# Substitutions in a minibinder against a Streptomyces saccharopine dehydrogenase-like protein

The surface this binder covers is mostly loops, with parts of strands and a helix, and it mixes charged side chains with exposed nonpolar ones. It belongs to a saccharopine dehydrogenase-like C-terminal domain-containing protein from Streptomyces. The binder is a helical minibinder of 91 residues. Every structure and every effect on binding below comes from computation, not experiment.

Target sequence: MPQALPDRTIVTVVPASQGWRVDAFAPCGSDTAGVPTPSHVVAWALVADELVPGGATVEPVFYAGERTWTPEQFRAAYGDNLNVKVVPA

Starting binder: LSREEAIEFIKKVVKKLYANGVKDLAETVRGALNQVRNGKDGDEDVVKTVVREIIESIEFYRDNEYPEYAKDLNEVIRILRKEFGIKPKSQ

A model of the two together, with the target as the first chain:
Amino acid sequence: MPQALPDRTIVTVVPASQGWRVDAFAPCGSDTAGVPTPSHVVAWALVADELVPGGATVEPVFYAGERTWTPEQFRAAYGDNLNVKVVPA
Amino acid sequence: LSREEAIEFIKKVVKKLYANGVKDLAETVRGALNQVRNGKDGDEDVVKTVVREIIESIEFYRDNEYPEYAKDLNEVIRILRKEFGIKPKSQ
């Protein structure tokens, strides 16, 4: 039986087609110095999330530096105020 | 307002922001929610940064398209300042 989890839980991850990358930004012009620059999306994570409409969302799994990140992992490492945006590469 | 009630109010604001397509702001407010849930382990400096960013977002949204969110977001700011003992500077 899975234990009670936080508001967000990764359900599954599937490989991404080429052509997408991630930009990171702070919403109000905050400095992002020292944050590794995100690059290409390598996978899509289906994330269960009761706070969003429909109870689930699709989030990118992307490279930044020498590892992959989900947006939640990236914020945990570099700041809860960081947002990420998927854009065409 | 109890801490549990504060958490539930902020969750409702996050849900509204997602439902109306304001995902970037929803994620910002959710960062503050995480700090409130952390309680004594919450980082006051992170909360101050998030509060500043919410204030700046209200200025963009209130004047342009989302005046109703400004009311809810101001209440989130009041809650965060109370929970972490942060004094307002200009608001």

In the starting model, binder helix 1 lies against target L51 and V52, helix 2 faces charged residues including target D7, R8, D49 and R75, and helix 3 reaches target P27, C28, S30 and N81. Each mutant is built from the baseline, the best design so far. All substitutions are in the binder, and target residues are marked as such.

## K23→D

K23, in helix 2, forms a salt bridge with target E59. It would seem from the prediction that K23→D leaves affinity for the target lower. Aspartate cannot keep that bridge, but the mutant has no reliable pose to show whether this is the cause. The starting design remains the baseline.

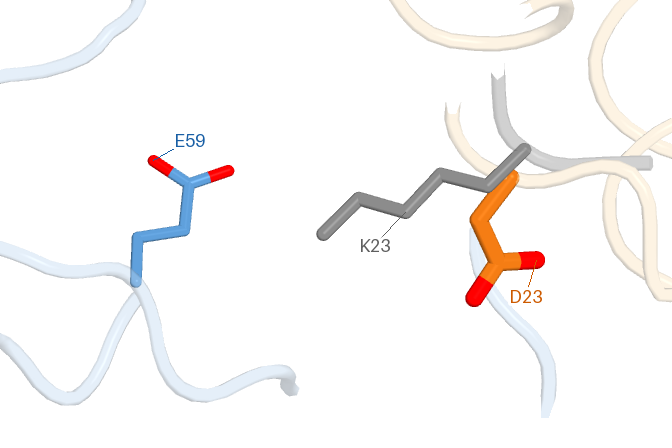
K23→D and target E59, with the old side chain in gray, the new one in orange and target residues in blue. Throughout, dashed lines are the polar contacts of just the one model drawn; the text counts only contacts that most of the models share.

## K15→R + K23→E

K15, in helix 1, rests on target L51, while K23 pairs with target E59. Carrying both substitutions, the binder is predicted to attach much more firmly.

R15 stays on target L51, and E23 makes no lasting contact. The pose shifts, bringing S57, F60 and Y61 of helix 3 onto target P27. Covering that nonpolar ring plausibly explains the gain, though neither substitution can be credited alone. The bridge to target E59 is evidently dispensable. This mutant becomes the baseline.

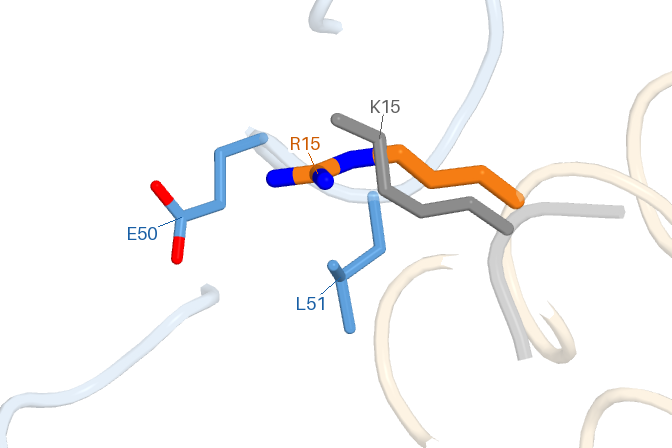
K15→R with target E50 and L51.

## E27→Q + S57→N

E27, in helix 2, forms salt bridges with target R8 and R75, and S57 sits against target P27. Built from the baseline, this mutant is computed to be by far the weaker binder. One substitution removes a charge and the other enlarges a small polar side chain, but with no dependable pose their effects cannot be separated. The pair is not kept here.

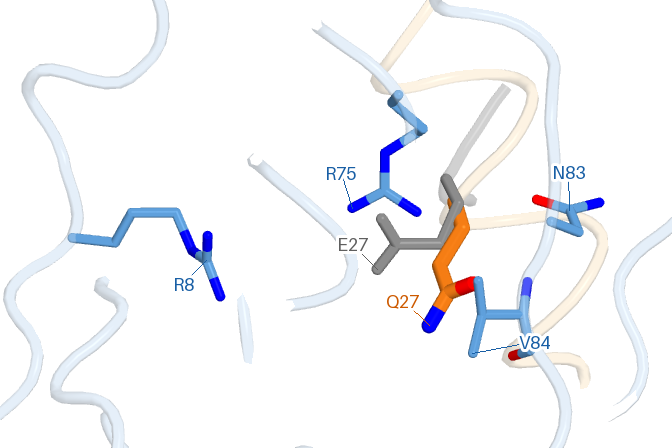
E27→Q with target R8, R75, N83 and V84.

## R15→Y + T28→Q

R15 lies on target L51, and T28, in helix 2, hydrogen bonds to target N83. The mutant looks like a much worse binder in the prediction, and it settles into no trustworthy pose. The longer glutamine might overshoot threonine's partner, or the tyrosine ring might fit poorly, but these are guesses. Both are dropped.

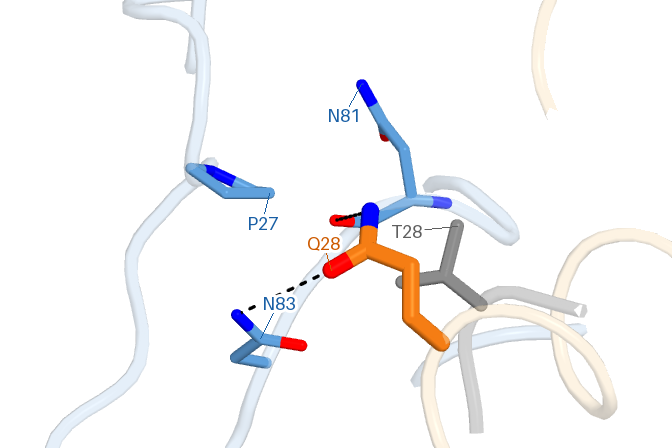
T28→Q with target P27, N81 and N83.

## S57→N

This mutant changes only S57, which touches target P27. Predicted recognition of the target is far poorer than in the baseline, and the binder cannot be placed with confidence. On this baseline, then, asparagine is enough to cause a large loss without Q27, though no contacts are available to explain it. S57 stays for now.

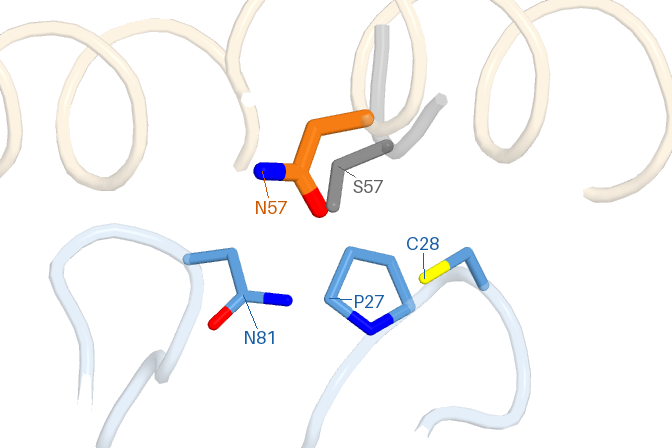
S57→N, with the mutant laid onto the earlier design's pose, beside target P27, C28 and N81.

## F60→I

F60, in helix 3, lies across target P27 and C28. Modelled engagement of the target wanes sharply with F60→I, and no convincing pose emerges. Isoleucine is also hydrophobic, so shape is the likely issue: a flat aromatic ring can cover a proline in a way that a shorter, branched side chain cannot. F60 is retained.

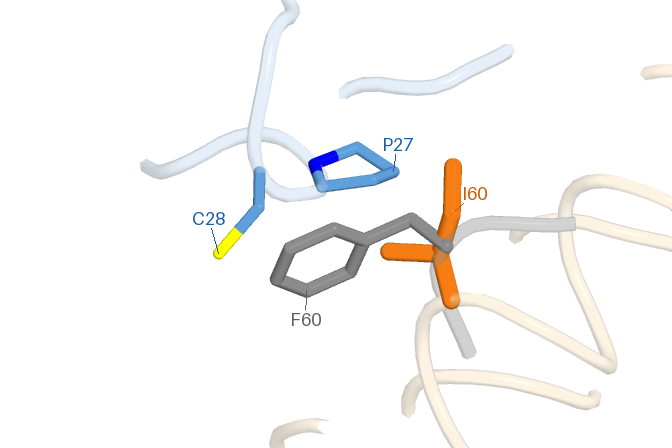
F60→I with target P27 and C28.

## V50→T

V50, in helix 3, has no consistent contact with the target. It would seem that V50→T leaves predicted affinity higher.

T50 only grazes target D80 and N81. Elsewhere, R15 gains a salt bridge with target E50 and N34 a hydrogen bond to target D80, while R30 stops packing on target R8. Threonine keeps valine's shape but adds a hydroxyl, which may suit these polar neighbours and let the binder seat slightly differently. The baseline now includes T50.

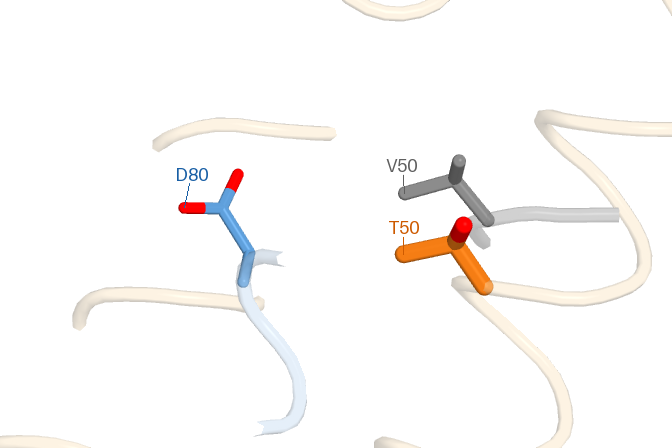
V50→T with target D80.

## A19→L

A19, in helix 1, just brushes target P53. Carrying leucine, the binder is expected to attach far less firmly.

L19 does pack on target P53, and R30 returns to target R8. However, the R15 bridge to target E50 is lost, as are the hydrogen bonds from N34 to target D80 and E53 to target N81. Extra bulk at this edge probably nudges the binder away from its polar partners. A19 stays.

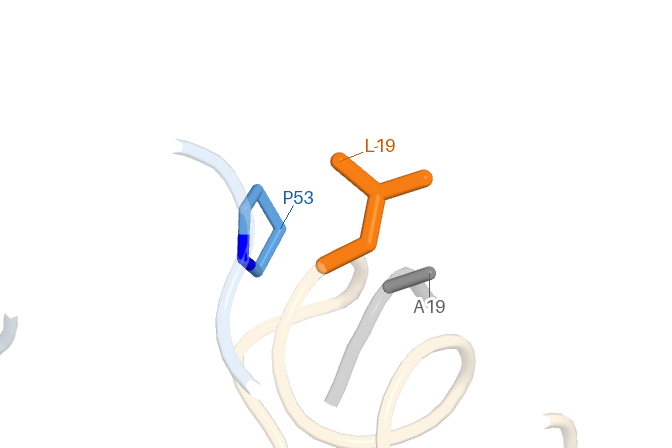
A19→L with target P53.

## G42→N

G42 sits in a binder loop, without steady target contact. The G42→N mutant is computed to be much weaker than the baseline it comes from.

N42 makes no steady contact either, yet helix 3 loosens: E53 and I54 lose target N81, and S57 loses its hydrogen bond to the backbone of target C28. E27 also comes near the like-charged target E59. Glycine may allow a loop conformation that positions helix 3, so the effect would be indirect. G42 is kept.

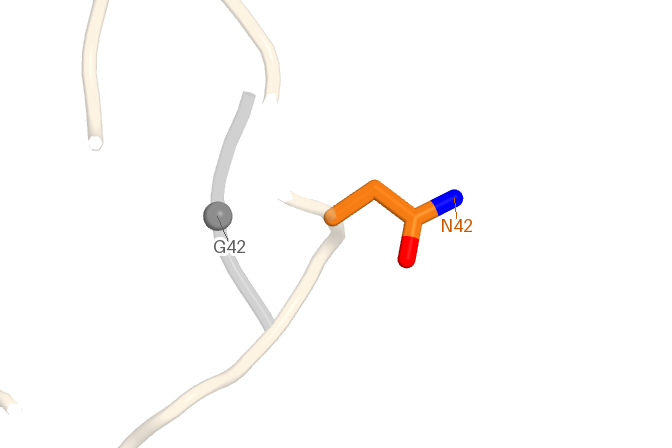
G42→N, with the old binder laid onto the new pose and no target residue close enough to draw.

## R15→Q + E27→W

R15 bridges to target E50 and rests on target L51, while E27 pairs with target R8 and R75. In the model, this looks like a far worse binder than the baseline.

Q15 keeps only the packing. W27 lies against target L5, R8, P71 and R75, with a backbone hydrogen bond to the last. Meanwhile, K11 loses its bridge to target E50 and Y18 its hydrogen bond to target R8. The added packing apparently fails to repay the lost polar contacts, though the blame cannot be divided. Neither substitution is kept.

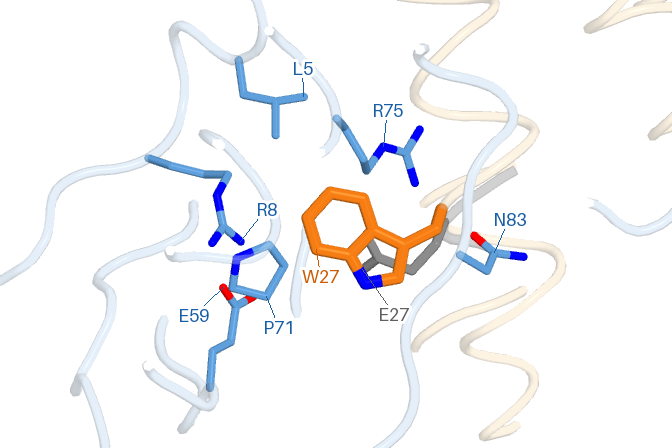
E27→W with target L5, R8, E59, P71, R75 and N83.

## R37→V

R37, in helix 2, forms a salt bridge with target D7. With R37→V, computed recognition of the target is much poorer.

V37 packs on target A4 and L5, while L33 reaches target L5 and K11 reaches target P6. The bridges from K11 to target E50 and E27 to target R8 disappear, along with the Y18 hydrogen bond. Nonpolar contact with the target's N-terminal stretch seems a poor trade for these charge pairs. R37 remains.

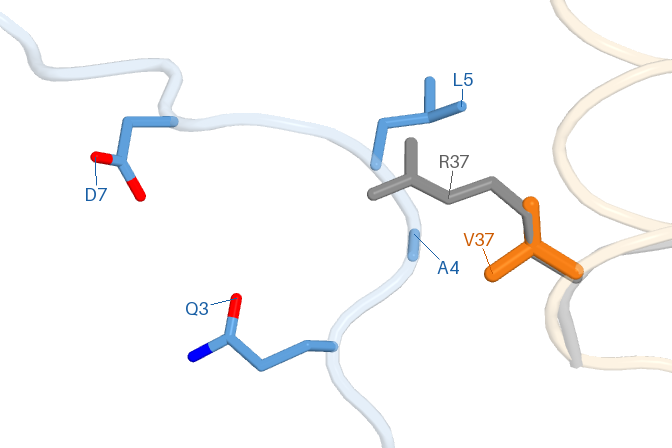
R37→V with target Q3, A4, L5 and D7.

## R15→I + L33→R

R15 contacts target E50 and L51, and L33, in helix 2, only skims target D7 and L51. Predicted engagement of the target falls steeply in this mutant.

I15 keeps the packing on target L51 but cannot pair with target E50. R33 gains a bridge to target D7, while N34 loses its hydrogen bond to target D80. The new bridge may add little because R37 already serves that aspartate, but either substitution could be responsible. The baseline is unchanged.

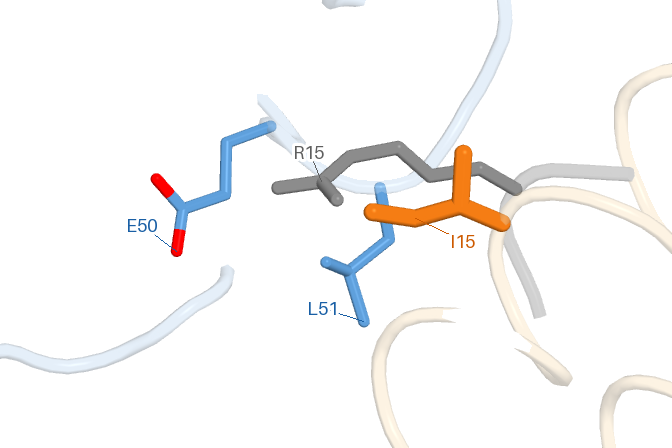
R15→I with target E50 and L51.

## E27→Q + S57→N

This pair returns on the baseline containing T50. Here E27 bridges to target R8 and R75, and S57 touches target P27 and hydrogen bonds to the backbone of target C28. It would seem that the pair now leaves predicted affinity higher.

Q27 hydrogen bonds to target R75 and the backbone of target V84, and packs on target N83. N57 packs on target P27 and C28 and hydrogen bonds to the backbones of target C28 and N81. F60 gains packing on target C28, while Y18 lets go of target R8 and L51.

Amides both donate and accept hydrogen bonds, which suits exposed backbone. Only V50→T separates this mutant from the earlier one with the same pair, so T50 probably favors a seating in which the amides find partners. The pair is carried forward.

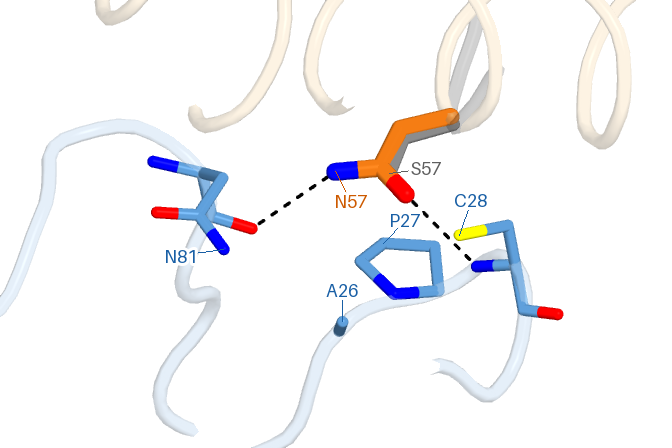
S57→N with target A26, P27, C28 and N81.

## Y18→E + I54→M

Y18, in helix 1, covers target V52 and P53, and I54, in helix 3, rests on target D80 and N81. Carrying both substitutions, the binder is predicted to hold much less firmly.

E18 retains only target V52, and M54 scarcely reaches its partners. N34 and Q35 also lose their hydrogen bonds to target D80. Packing thins at both sites, so either change, or both, could underlie the loss. Both are discarded.

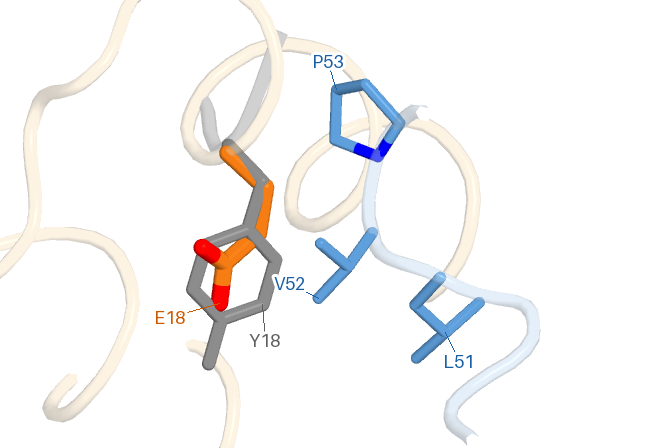
Y18→E with target L51, V52 and P53.

## F60→K

F60 lies on target P27 and C28. Built from the baseline, the F60→K mutant is computed to be the weaker binder by a wide margin.

K60 touches target C28 and hydrogen bonds to target S30, but leaves target P27. Y18 regains target L51, while D24 and Q27 lose target N83, and Q27 loses the backbone of target V84. As with isoleucine, the result suggests that the proline is best covered by a ring. F60 stays.

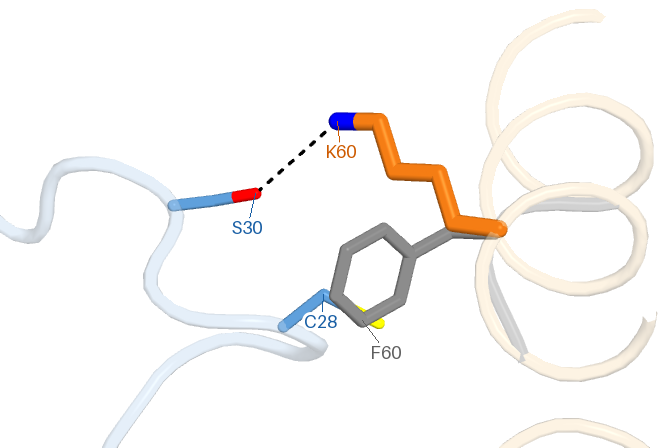
F60→K, with the old binder laid onto the new pose, beside target C28 and S30.

## Q27→W

Q27 contacts target R75, N83 and V84. In the prediction, Q27→W looks like a far worse binder, and it lacks a reliable pose. Tryptophan is bulky and probably cannot reproduce the amide's hydrogen bonds, a reading consistent with the earlier W27 mutant. Q27 is retained.

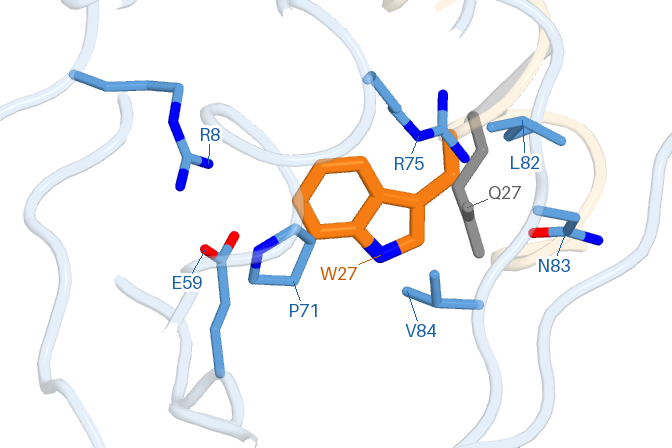
Q27→W with target R8, E59, P71, R75, L82, N83 and V84.

## V13→L

V13, in helix 1, makes no regular contact with the target. Predicted recognition by V13→L is about equal to the baseline's. L13 also stays clear of the interface, and the only change is that R30 packs on target R8. A conservative swap away from the target appears to be tolerated, but it is not kept.

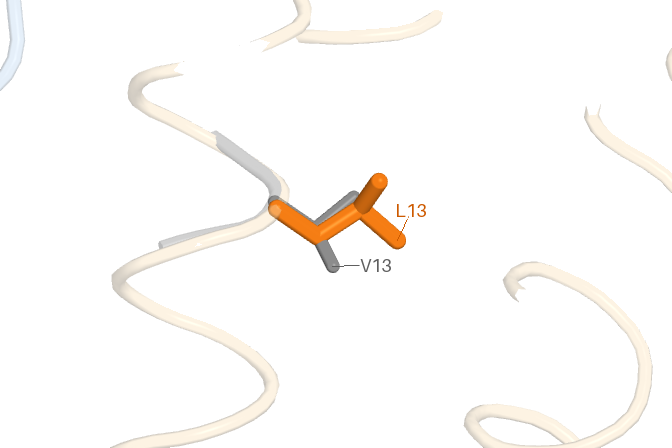
V13→L, with no target residue close enough to draw.

## The final design

The best design carries K15→R + K23→E + E27→Q + V50→T + S57→N. It is predicted to bind far better than the start, with a confidently modelled interface.

Final binder: LSREEAIEFIKKVVRKLYANGVEDLAQTVRGALNQVRNGKDGDEDVVKTTVREIIENIEFYRDNEYPEYAKDLNEVIRILRKEFGIKPKSQ

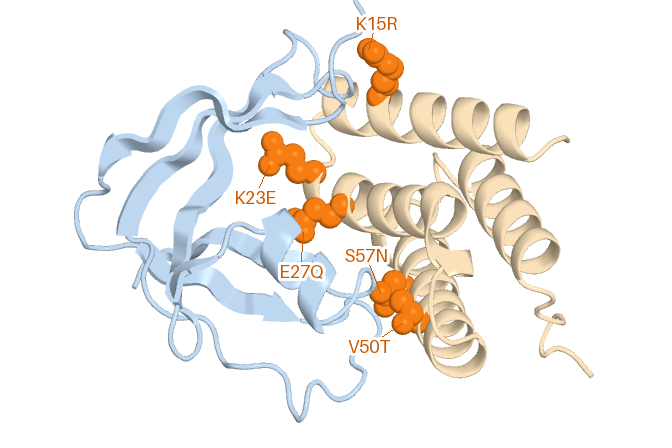
The whole final complex, with the target in pale blue, the binder in pale orange and side chains that differ from the start as orange spheres.

## What this target wants from a binder

The predictions favor nonpolar cover on two loops. Binder F60 and Y61 lie over target P27, and the aromatic ring at 60 outperforms both isoleucine and lysine. K11, V14 and R15 cover target L51, with Y18 on target V52 and P53. Arginine is the best-supported choice at 15, although it was only ever changed alongside another position.

Between these patches, the models favor hydrogen-bonding side chains: Q27, T28, N34, Q35, E53 and N57 address target R75, D80, N81, N83 and nearby backbone, with I54 packing alongside. The Q27 and N57 pair helps only once T50 is present. Positive charges at binder 11, 30 and 37 meet target E50, D49 and D7.

The predictions argue against extra bulk at 19, tryptophan at 27, trading R37 for a small hydrophobic residue, and replacing the loop glycine at 42 with asparagine. They favor judging each substitution by the whole interface, since a new local contact often comes with losses elsewhere.